The target was a bacterial HTH lysR-type domain-containing protein: MEYKTTAKLVIQACDKDLPGVFGHGCVLLLQGIAREHSLNRAAKSMGMAYSKAWRIVNEAEGQLGCKLIERDGARGSTLTPAGERAIAVYEELQADINNVIATKANDLIASIKE

The starting antibody Fv, numbered sequentially along its heavy (H:) and light (L:) chains, was: VH: QVQLQESGPGLVKPSETLSLTCTVSGFSESWYFDHWVRQAPGKGLEWLGVISQTGTTYYNTPFTSRLTISVDTSKNQFSLKLSSVTAADTAVYYCARANPLYFNHWGQGTLVTVSS VL: EIVLTQSPDFQSVTPKEKVTITCRASQSSSTKPHWYQQKPDQSPKLLIKHGSTLMSGIPSRFSGSGSGTDFTLTINSLEAEDAATYYCQQYSKDTYTFGQGTKLEIK

All structures and binding outcomes here were predicted by computation, and none was measured.

## Design 1

H:S52K and H:N99R replaced a serine hydrogen-bonded to target Glu84 and an asparagine that hydrogen-bonded to and lay against target Glu92. The binder bearing them was predicted to underperform the starting sequence by a wide margin. No reliable pose emerged. The added positive charges matched the glutamates, but the longer side chains may not have fitted.

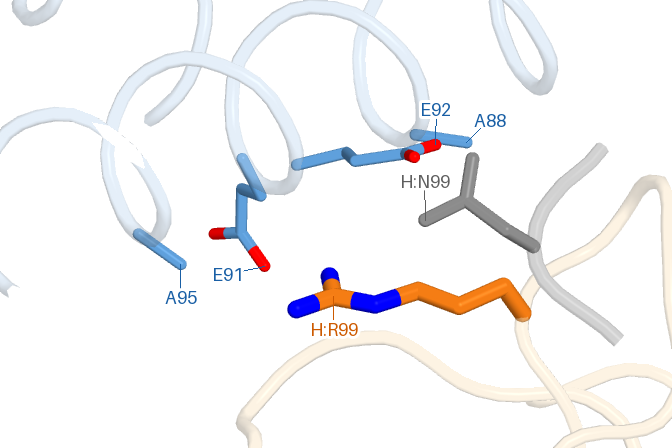
H:N99R is shown with the old side chain gray, the new one orange, and target Ala88, Glu91, Glu92 and Ala95 blue. Each close-up shows one of several predicted models, with close polar atoms joined by dashes; the description keeps to bonds found in a majority of the models.

## Design 2

H:S30I, H:F33L and H:Y58I altered a serine hydrogen-bonded to target Glu91, a phenylalanine against target Glu84 and Arg85, and a tyrosine on target Pro81. In their presence, predicted binding appeared greatly diminished. The binder could not be placed with confidence, and no single change could be blamed.

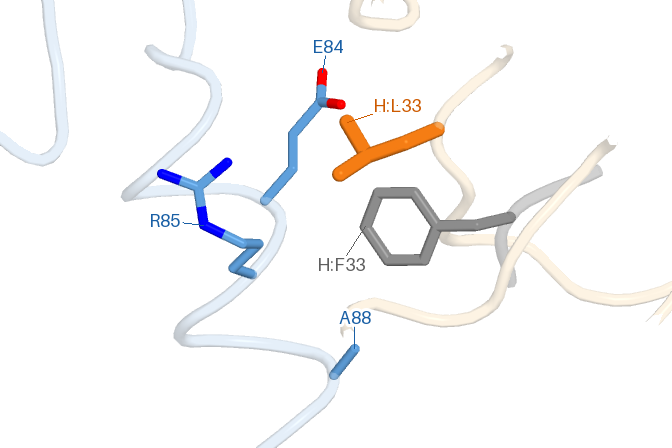
H:F33L is shown with target Glu84, Arg85 and Ala88.

## Design 3

H:F33N removed the ring beside target Glu84 and Arg85, while H:S52Y enlarged a hydrogen-bond partner of Glu84. Placed in the parent sequence, they left predicted binding about where it was and were not kept. H:Asn33 made no lasting contact, but H:Tyr52 lay against target Pro81 and Glu84 and hydrogen-bonded to Arg85. The H:Gln53 and H:Thr54 backbones also bonded to Glu84, and H:Thr56 reached Pro81. These gains may have offset the losses.

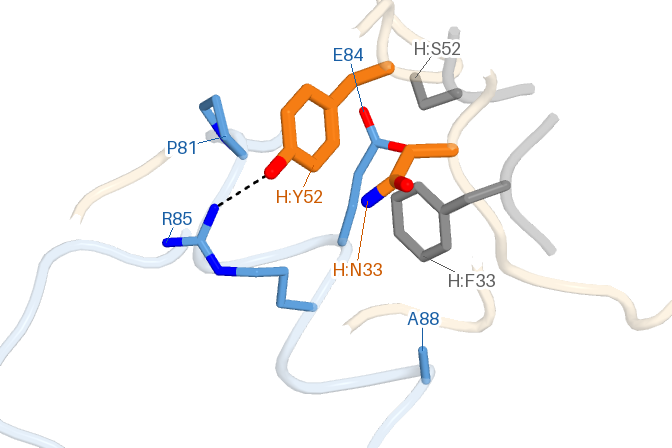
H:S52Y and H:F33N are shown with target Pro81, Glu84, Arg85 and Ala88.

## Design 4

H:S30G and H:T54V removed hydroxyls that hydrogen-bonded to target Glu91 and Glu84, respectively. For predicted binding, the pair was beneficial, and this design became the parent sequence. H:Gly30 only grazed Glu91, while H:Val54 kept the threonine's packing against Glu84. H:Trp31 and H:Thr56 gained hydrogen bonds to Glu84, and H:Phe33 lost contact with target Arg85. The loops may have settled better around Glu84, though neither change was tested alone.

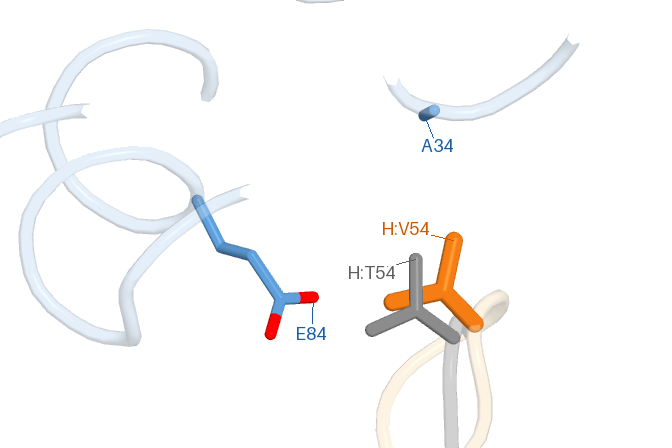
H:T54V is shown with target Ala34 and Glu84.

## Design 5

H:Y58H exchanged the CDR-H2 tyrosine resting on target Pro81 for a smaller, more polar ring. Grafting it onto the parent sequence sharply loosened the predicted grip on the target. No dependable pose remained to explain this, although histidine may cover proline's nonpolar surface less well.

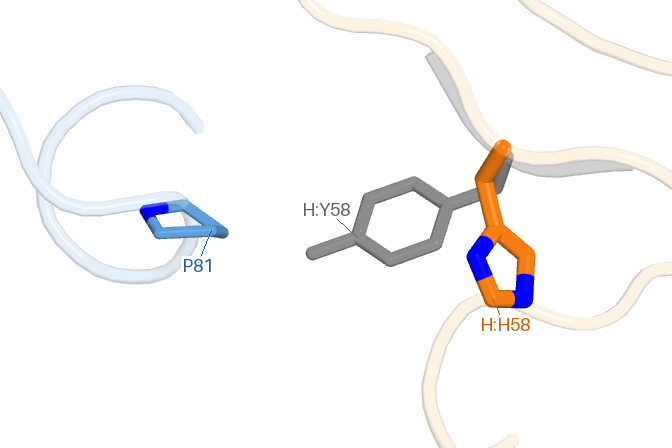
H:Y58H is laid onto the earlier design's pose beside target Pro81.

## Design 6

H:T56N, H:P100F and H:N104Q changed a threonine hydrogen-bonded to target Glu84, a proline against target Ala88, and an asparagine with no stable contact. The binder bearing them outperformed the parent sequence in the predictions, and all three were carried forward. H:Asn56 kept the Glu84 bond, H:Gln104 still made no stable contact, and H:Phe100 spread over target Arg85, Ala88 and Val89. Wider coverage of this helix was a plausible reason, but this design did not isolate it.

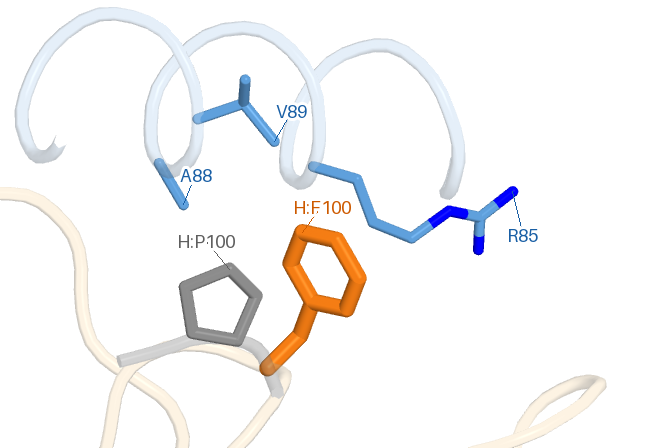
H:P100F is shown with target Arg85, Ala88 and Val89.

## Design 7

L:K49Y replaced a framework lysine that formed salt bridges with target Glu92 and Asp96. In its presence, modelled binding appeared much diminished. L:Tyr49 scarcely reached either acid, although H:Tyr58 gained packing against target Pro81. The likely cost was the loss of a positive charge serving two carboxylates one helical turn apart.

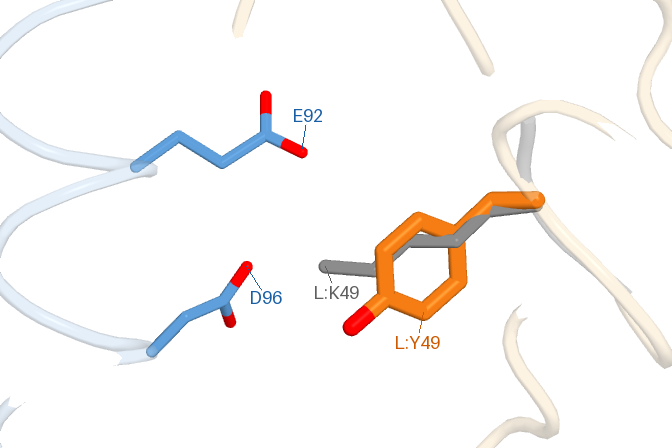
L:K49Y is shown with target Glu92 and Asp96.

## Design 8

H:E29Y changed a CDR-H1 glutamate that had no persistent contact with the target. When placed in the parent sequence, it shifted predicted binding favorably and was kept. H:Tyr29 made no persistent contact either, so contacts did not explain the gain. Removing a negative charge from a binder facing an acidic surface may have helped.

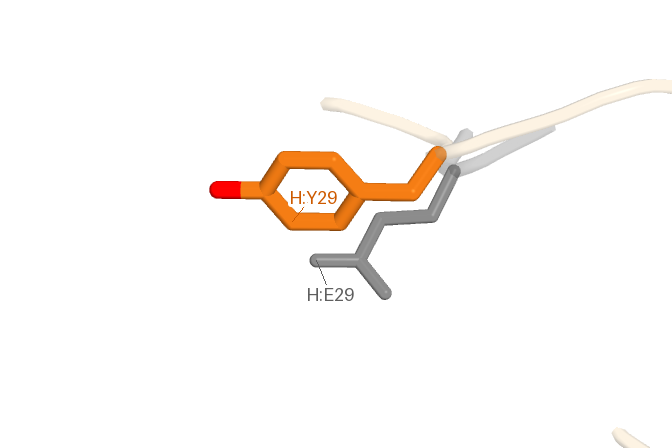
H:E29Y is shown with no target residue close enough to draw.

## Design 9

H:F33Y, H:V54Y and H:N56W enlarged three residues around target Glu84: the phenylalanine and valine pressed against it, and the valine backbone and asparagine hydrogen-bonded to it. For predicted binding, the combination was very harmful. The binder found no well-defined position, perhaps because three bulkier side chains crowded one site.

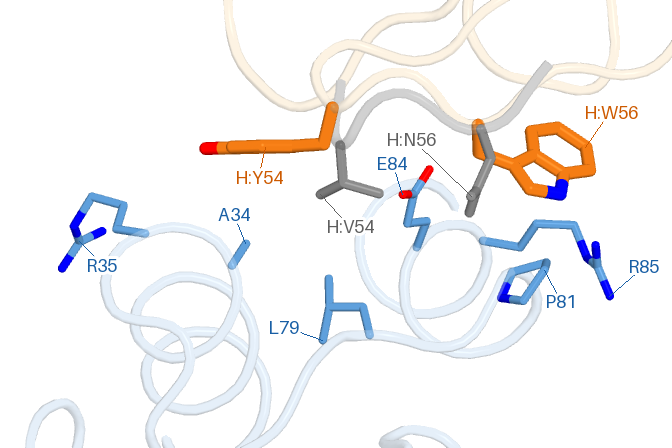
H:N56W and H:V54Y are shown with target Ala34, Arg35, Leu79, Pro81, Glu84 and Arg85.

## Design 10

H:F33K, H:F100Y and L:K49N altered the ring on target Glu84, the ring on target Arg85 and Val89, and the lysine paired with target Glu92 and Asp96. Grafting them onto the parent sequence greatly loosened its computed grip. The pose was uncertain. Losing the salt bridges probably contributed, as in Design 7, so the other two changes could not be judged separately.

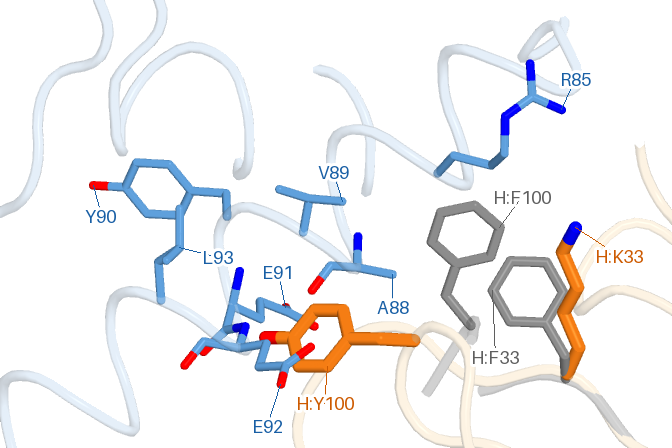
H:F100Y and H:F33K are laid onto the earlier design's pose with target Arg85, Ala88, Val89, Tyr90, Glu91, Glu92 and Leu93.

## Design 11

H:W31H and H:Q53Y were made together. The tryptophan had touched target Gln31, Ala34, Leu79, Glu84, Ile87 and Ala88 and, like the glutamine backbone, hydrogen-bonded to Glu84. The binder bearing both changes was predicted to fall far short of the parent sequence. H:His31 hydrogen-bonded to target Glu91 but packed only against it, Gln31 and Ile87. H:Tyr53 lay against Glu84 and bonded to its backbone. The smaller histidine probably left too much of the tryptophan's patch uncovered.

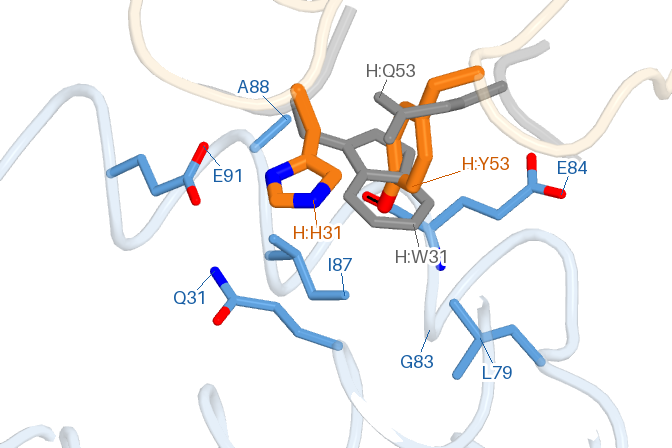
H:W31H and H:Q53Y are shown with target Gln31, Leu79, Gly83, Glu84, Ile87, Ala88 and Glu91.

## Design 12

H:G30S restored serine where glycine had only brushed target Glu91, and H:F100M replaced the ring on target Arg85 and Val89. In their presence, predicted binding appeared strongly diminished. H:Ser30 hydrogen-bonded to target Gln31 and Glu91, and H:Met100 lay on target Ala88, Val89 and Glu92. However, the H:Gln53 backbone lost its bond to target Glu84. The new hydrogen bonds apparently could not make up for an altered fit.

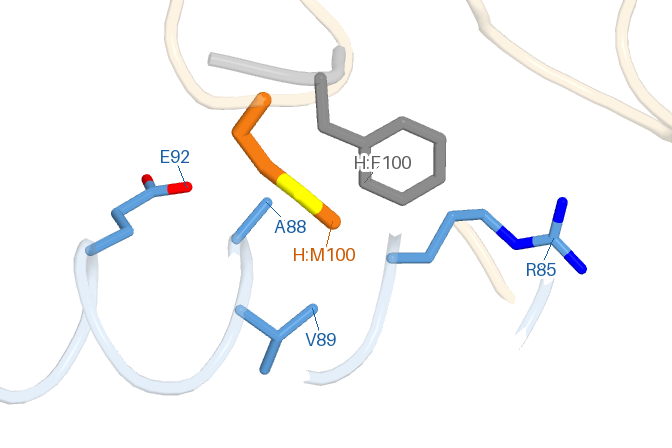
H:F100M is shown with target Arg85, Ala88, Val89 and Glu92.

## Design 13

H:F100I alone replaced the ring covering target Arg85 and Val89. Placed in the parent sequence, it shifted modelled binding very unfavorably. H:Ile100 touched target Arg85 and Ala88 but not Val89, and the H:Gln53 bond to target Glu84 was again lost. Hydrophobicity seemed insufficient here without phenylalanine's reach and flat face.

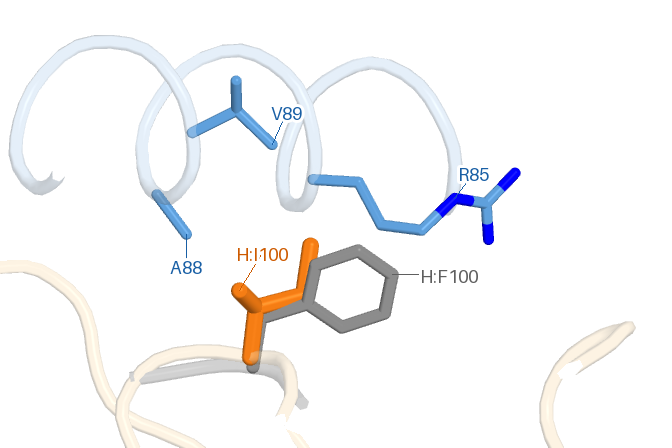
H:F100I is shown with target Arg85, Ala88 and Val89.

## Design 14

H:V54H and H:Y58V changed the valine against target Glu84 and a tyrosine that now only skimmed target Pro81. For predicted binding, the pair was harmful. H:His54 contacted target Ala34 and Glu84 and hydrogen-bonded to target Thr78, while H:Val58 made no regular contact. The backbone bonds from H:Gln53 and the former H:Val54 to Glu84 were gone, suggesting that the loop had been disturbed.

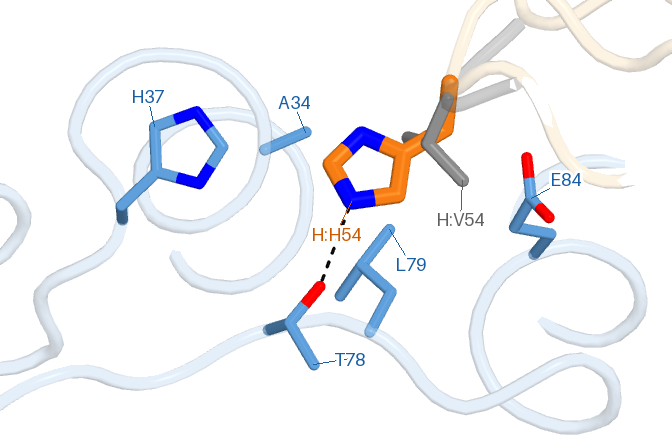
H:V54H is shown with target Ala34, His37, Thr78, Leu79 and Glu84.

## Design 15

H:S52I, H:Y58F and H:Y102D replaced a serine hydrogen-bonded to target Glu84, the tyrosine near target Pro81, and a tyrosine that lay against and hydrogen-bonded to target Glu92. Grafting them onto the parent sequence severely loosened its predicted grip. No trustworthy pose resulted. Possible causes were the lost serine hydroxyl and repulsion between H:Asp102 and Glu92.

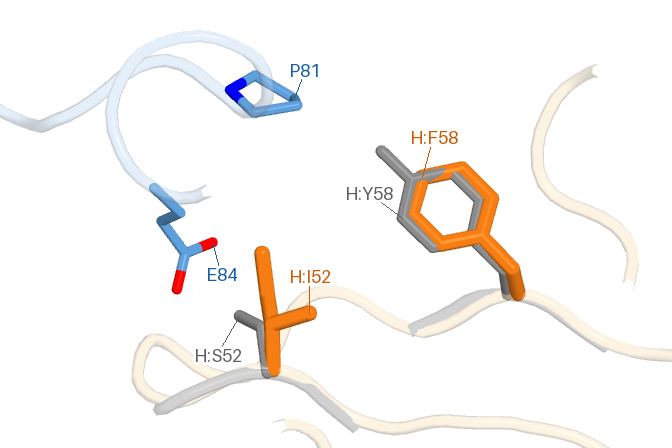
H:S52I and H:Y58F are laid onto the earlier design's pose with target Pro81 and Glu84.

## Design 16

H:F100N put a small amide in place of the ring on target Arg85 and Val89. The binder bearing it was predicted to underperform the parent sequence. H:Asn100 traded that packing for a hydrogen bond to target Glu92, and H:Gln53 lost its bond to target Glu84. The new bond may explain why asparagine cost less than isoleucine.

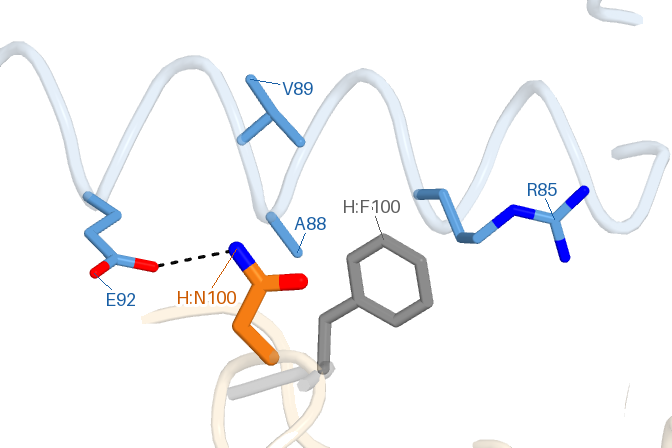
H:F100N is shown with target Arg85, Ala88, Val89 and Glu92.

## Design 17

H:G30S and H:F100P returned the glycine near target Glu91 and the phenylalanine on target Arg85 and Val89 to their starting identities. In their presence, computed binding appeared greatly diminished. H:Ser30 bonded to target Gln31 and Glu91, and H:Pro100 and H:Asn99 touched target Ala88. Target Glu84 lost both its H:Gln53 bond and its H:Val54 packing. Together with Designs 13 and 16, this suggested that H:Phe100 also helped seat CDR-H2.

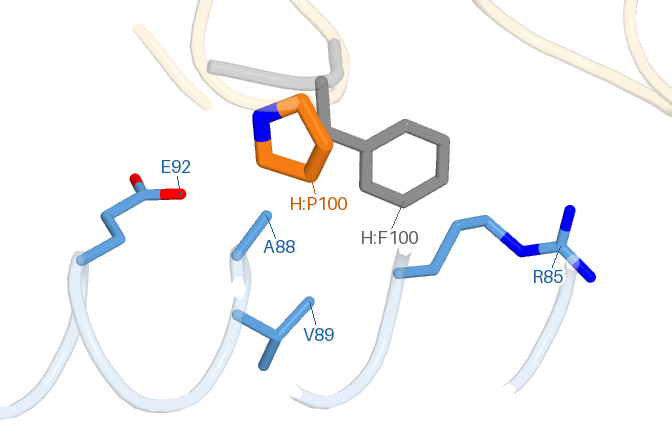
H:F100P is shown with target Arg85, Ala88, Val89 and Glu92.

## Design 18

H:W31Y and H:Y102K changed the tryptophan covering the patch around target Ile87 and the tyrosine bonded to target Glu92. Placed in the parent sequence, they shifted predicted binding far for the worse. H:Tyr31 kept target Leu79, Glu84 and Ile87 but lost Gln31, Ala34 and Ala88, while H:Lys102 formed a salt bridge with Glu92. H:Val54 picked up Ala34 and H:Phe100 picked up Ala88, but H:Gln53 lost its Glu84 bond. The reduced aromatic packing probably outweighed these gains.

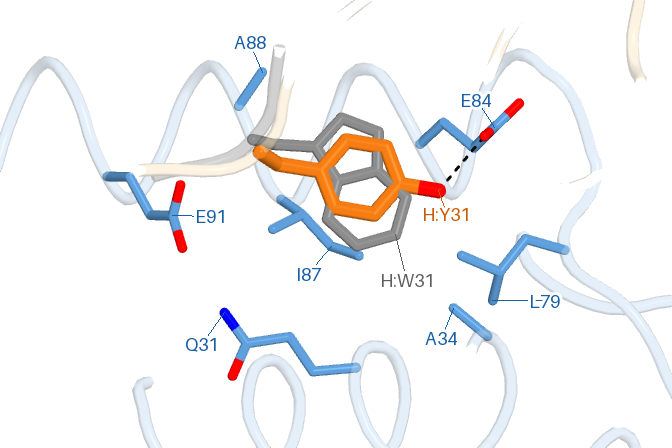
H:W31Y is shown with target Gln31, Ala34, Leu79, Glu84, Ile87, Ala88 and Glu91.

## The resulting binder

Design 8 was the best overall, carrying H:E29Y, H:S30G, H:T54V, H:T56N, H:P100F and H:N104Q. It was predicted to bind far better than the start, with a confidently modelled interface.

Its sequence was: VH: QVQLQESGPGLVKPSETLSLTCTVSGFSYGWYFDHWVRQAPGKGLEWLGVISQVGNTYYNTPFTSRLTISVDTSKNQFSLKLSSVTAADTAVYYCARANFLYFQHWGQGTLVTVSS VL: EIVLTQSPDFQSVTPKEKVTITCRASQSSSTKPHWYQQKPDQSPKLLIKHGSTLMSGIPSRFSGSGSGTDFTLTINSLEAEDAATYYCQQYSKDTYTFGQGTKLEIK

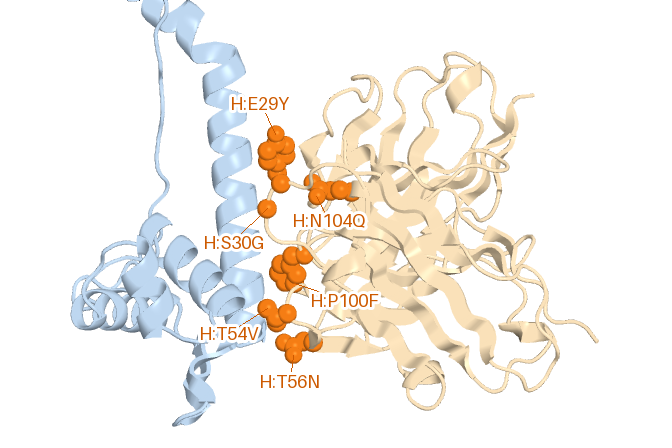
The whole final complex is shown with the target pale blue, the binder pale orange, and side chains that differ from the start as orange spheres.

## What the predictions favored

The predictions favored two aromatic anchors: H:Trp31 across target Gln31, Ala34, Leu79, Ile87 and Ala88, and H:Phe100 on target Arg85 and Val89. Single changes supported the phenylalanine, whereas the tryptophan was only replaced alongside other changes.

They also favored partners for the charges along the target helix. Target Glu84 took hydrogen bonds from H:Trp31, the small polar H:Ser52 and H:Asn56, and the backbones of H:Gln53 and the compact H:Val54, with H:Phe33 packed alongside. Target Glu92 took bonds from H:Tyr102 and L:His50 and shared the positive L:Lys49 with target Asp96. Target Arg85 paired with L:Asp94, which was never varied. At the edge, H:Tyr29 was preferred to glutamate and H:Tyr58 to histidine, while the benefit of H:Gly30 was never isolated.

The changes to avoid were shrinking either anchor, removing the charge of L:Lys49 and, less certainly, adding several bulky residues around target Glu84 or an acid beside target Glu92. Extra hydrogen bonds or a new salt bridge did not rescue predicted binding in any design that replaced an anchor.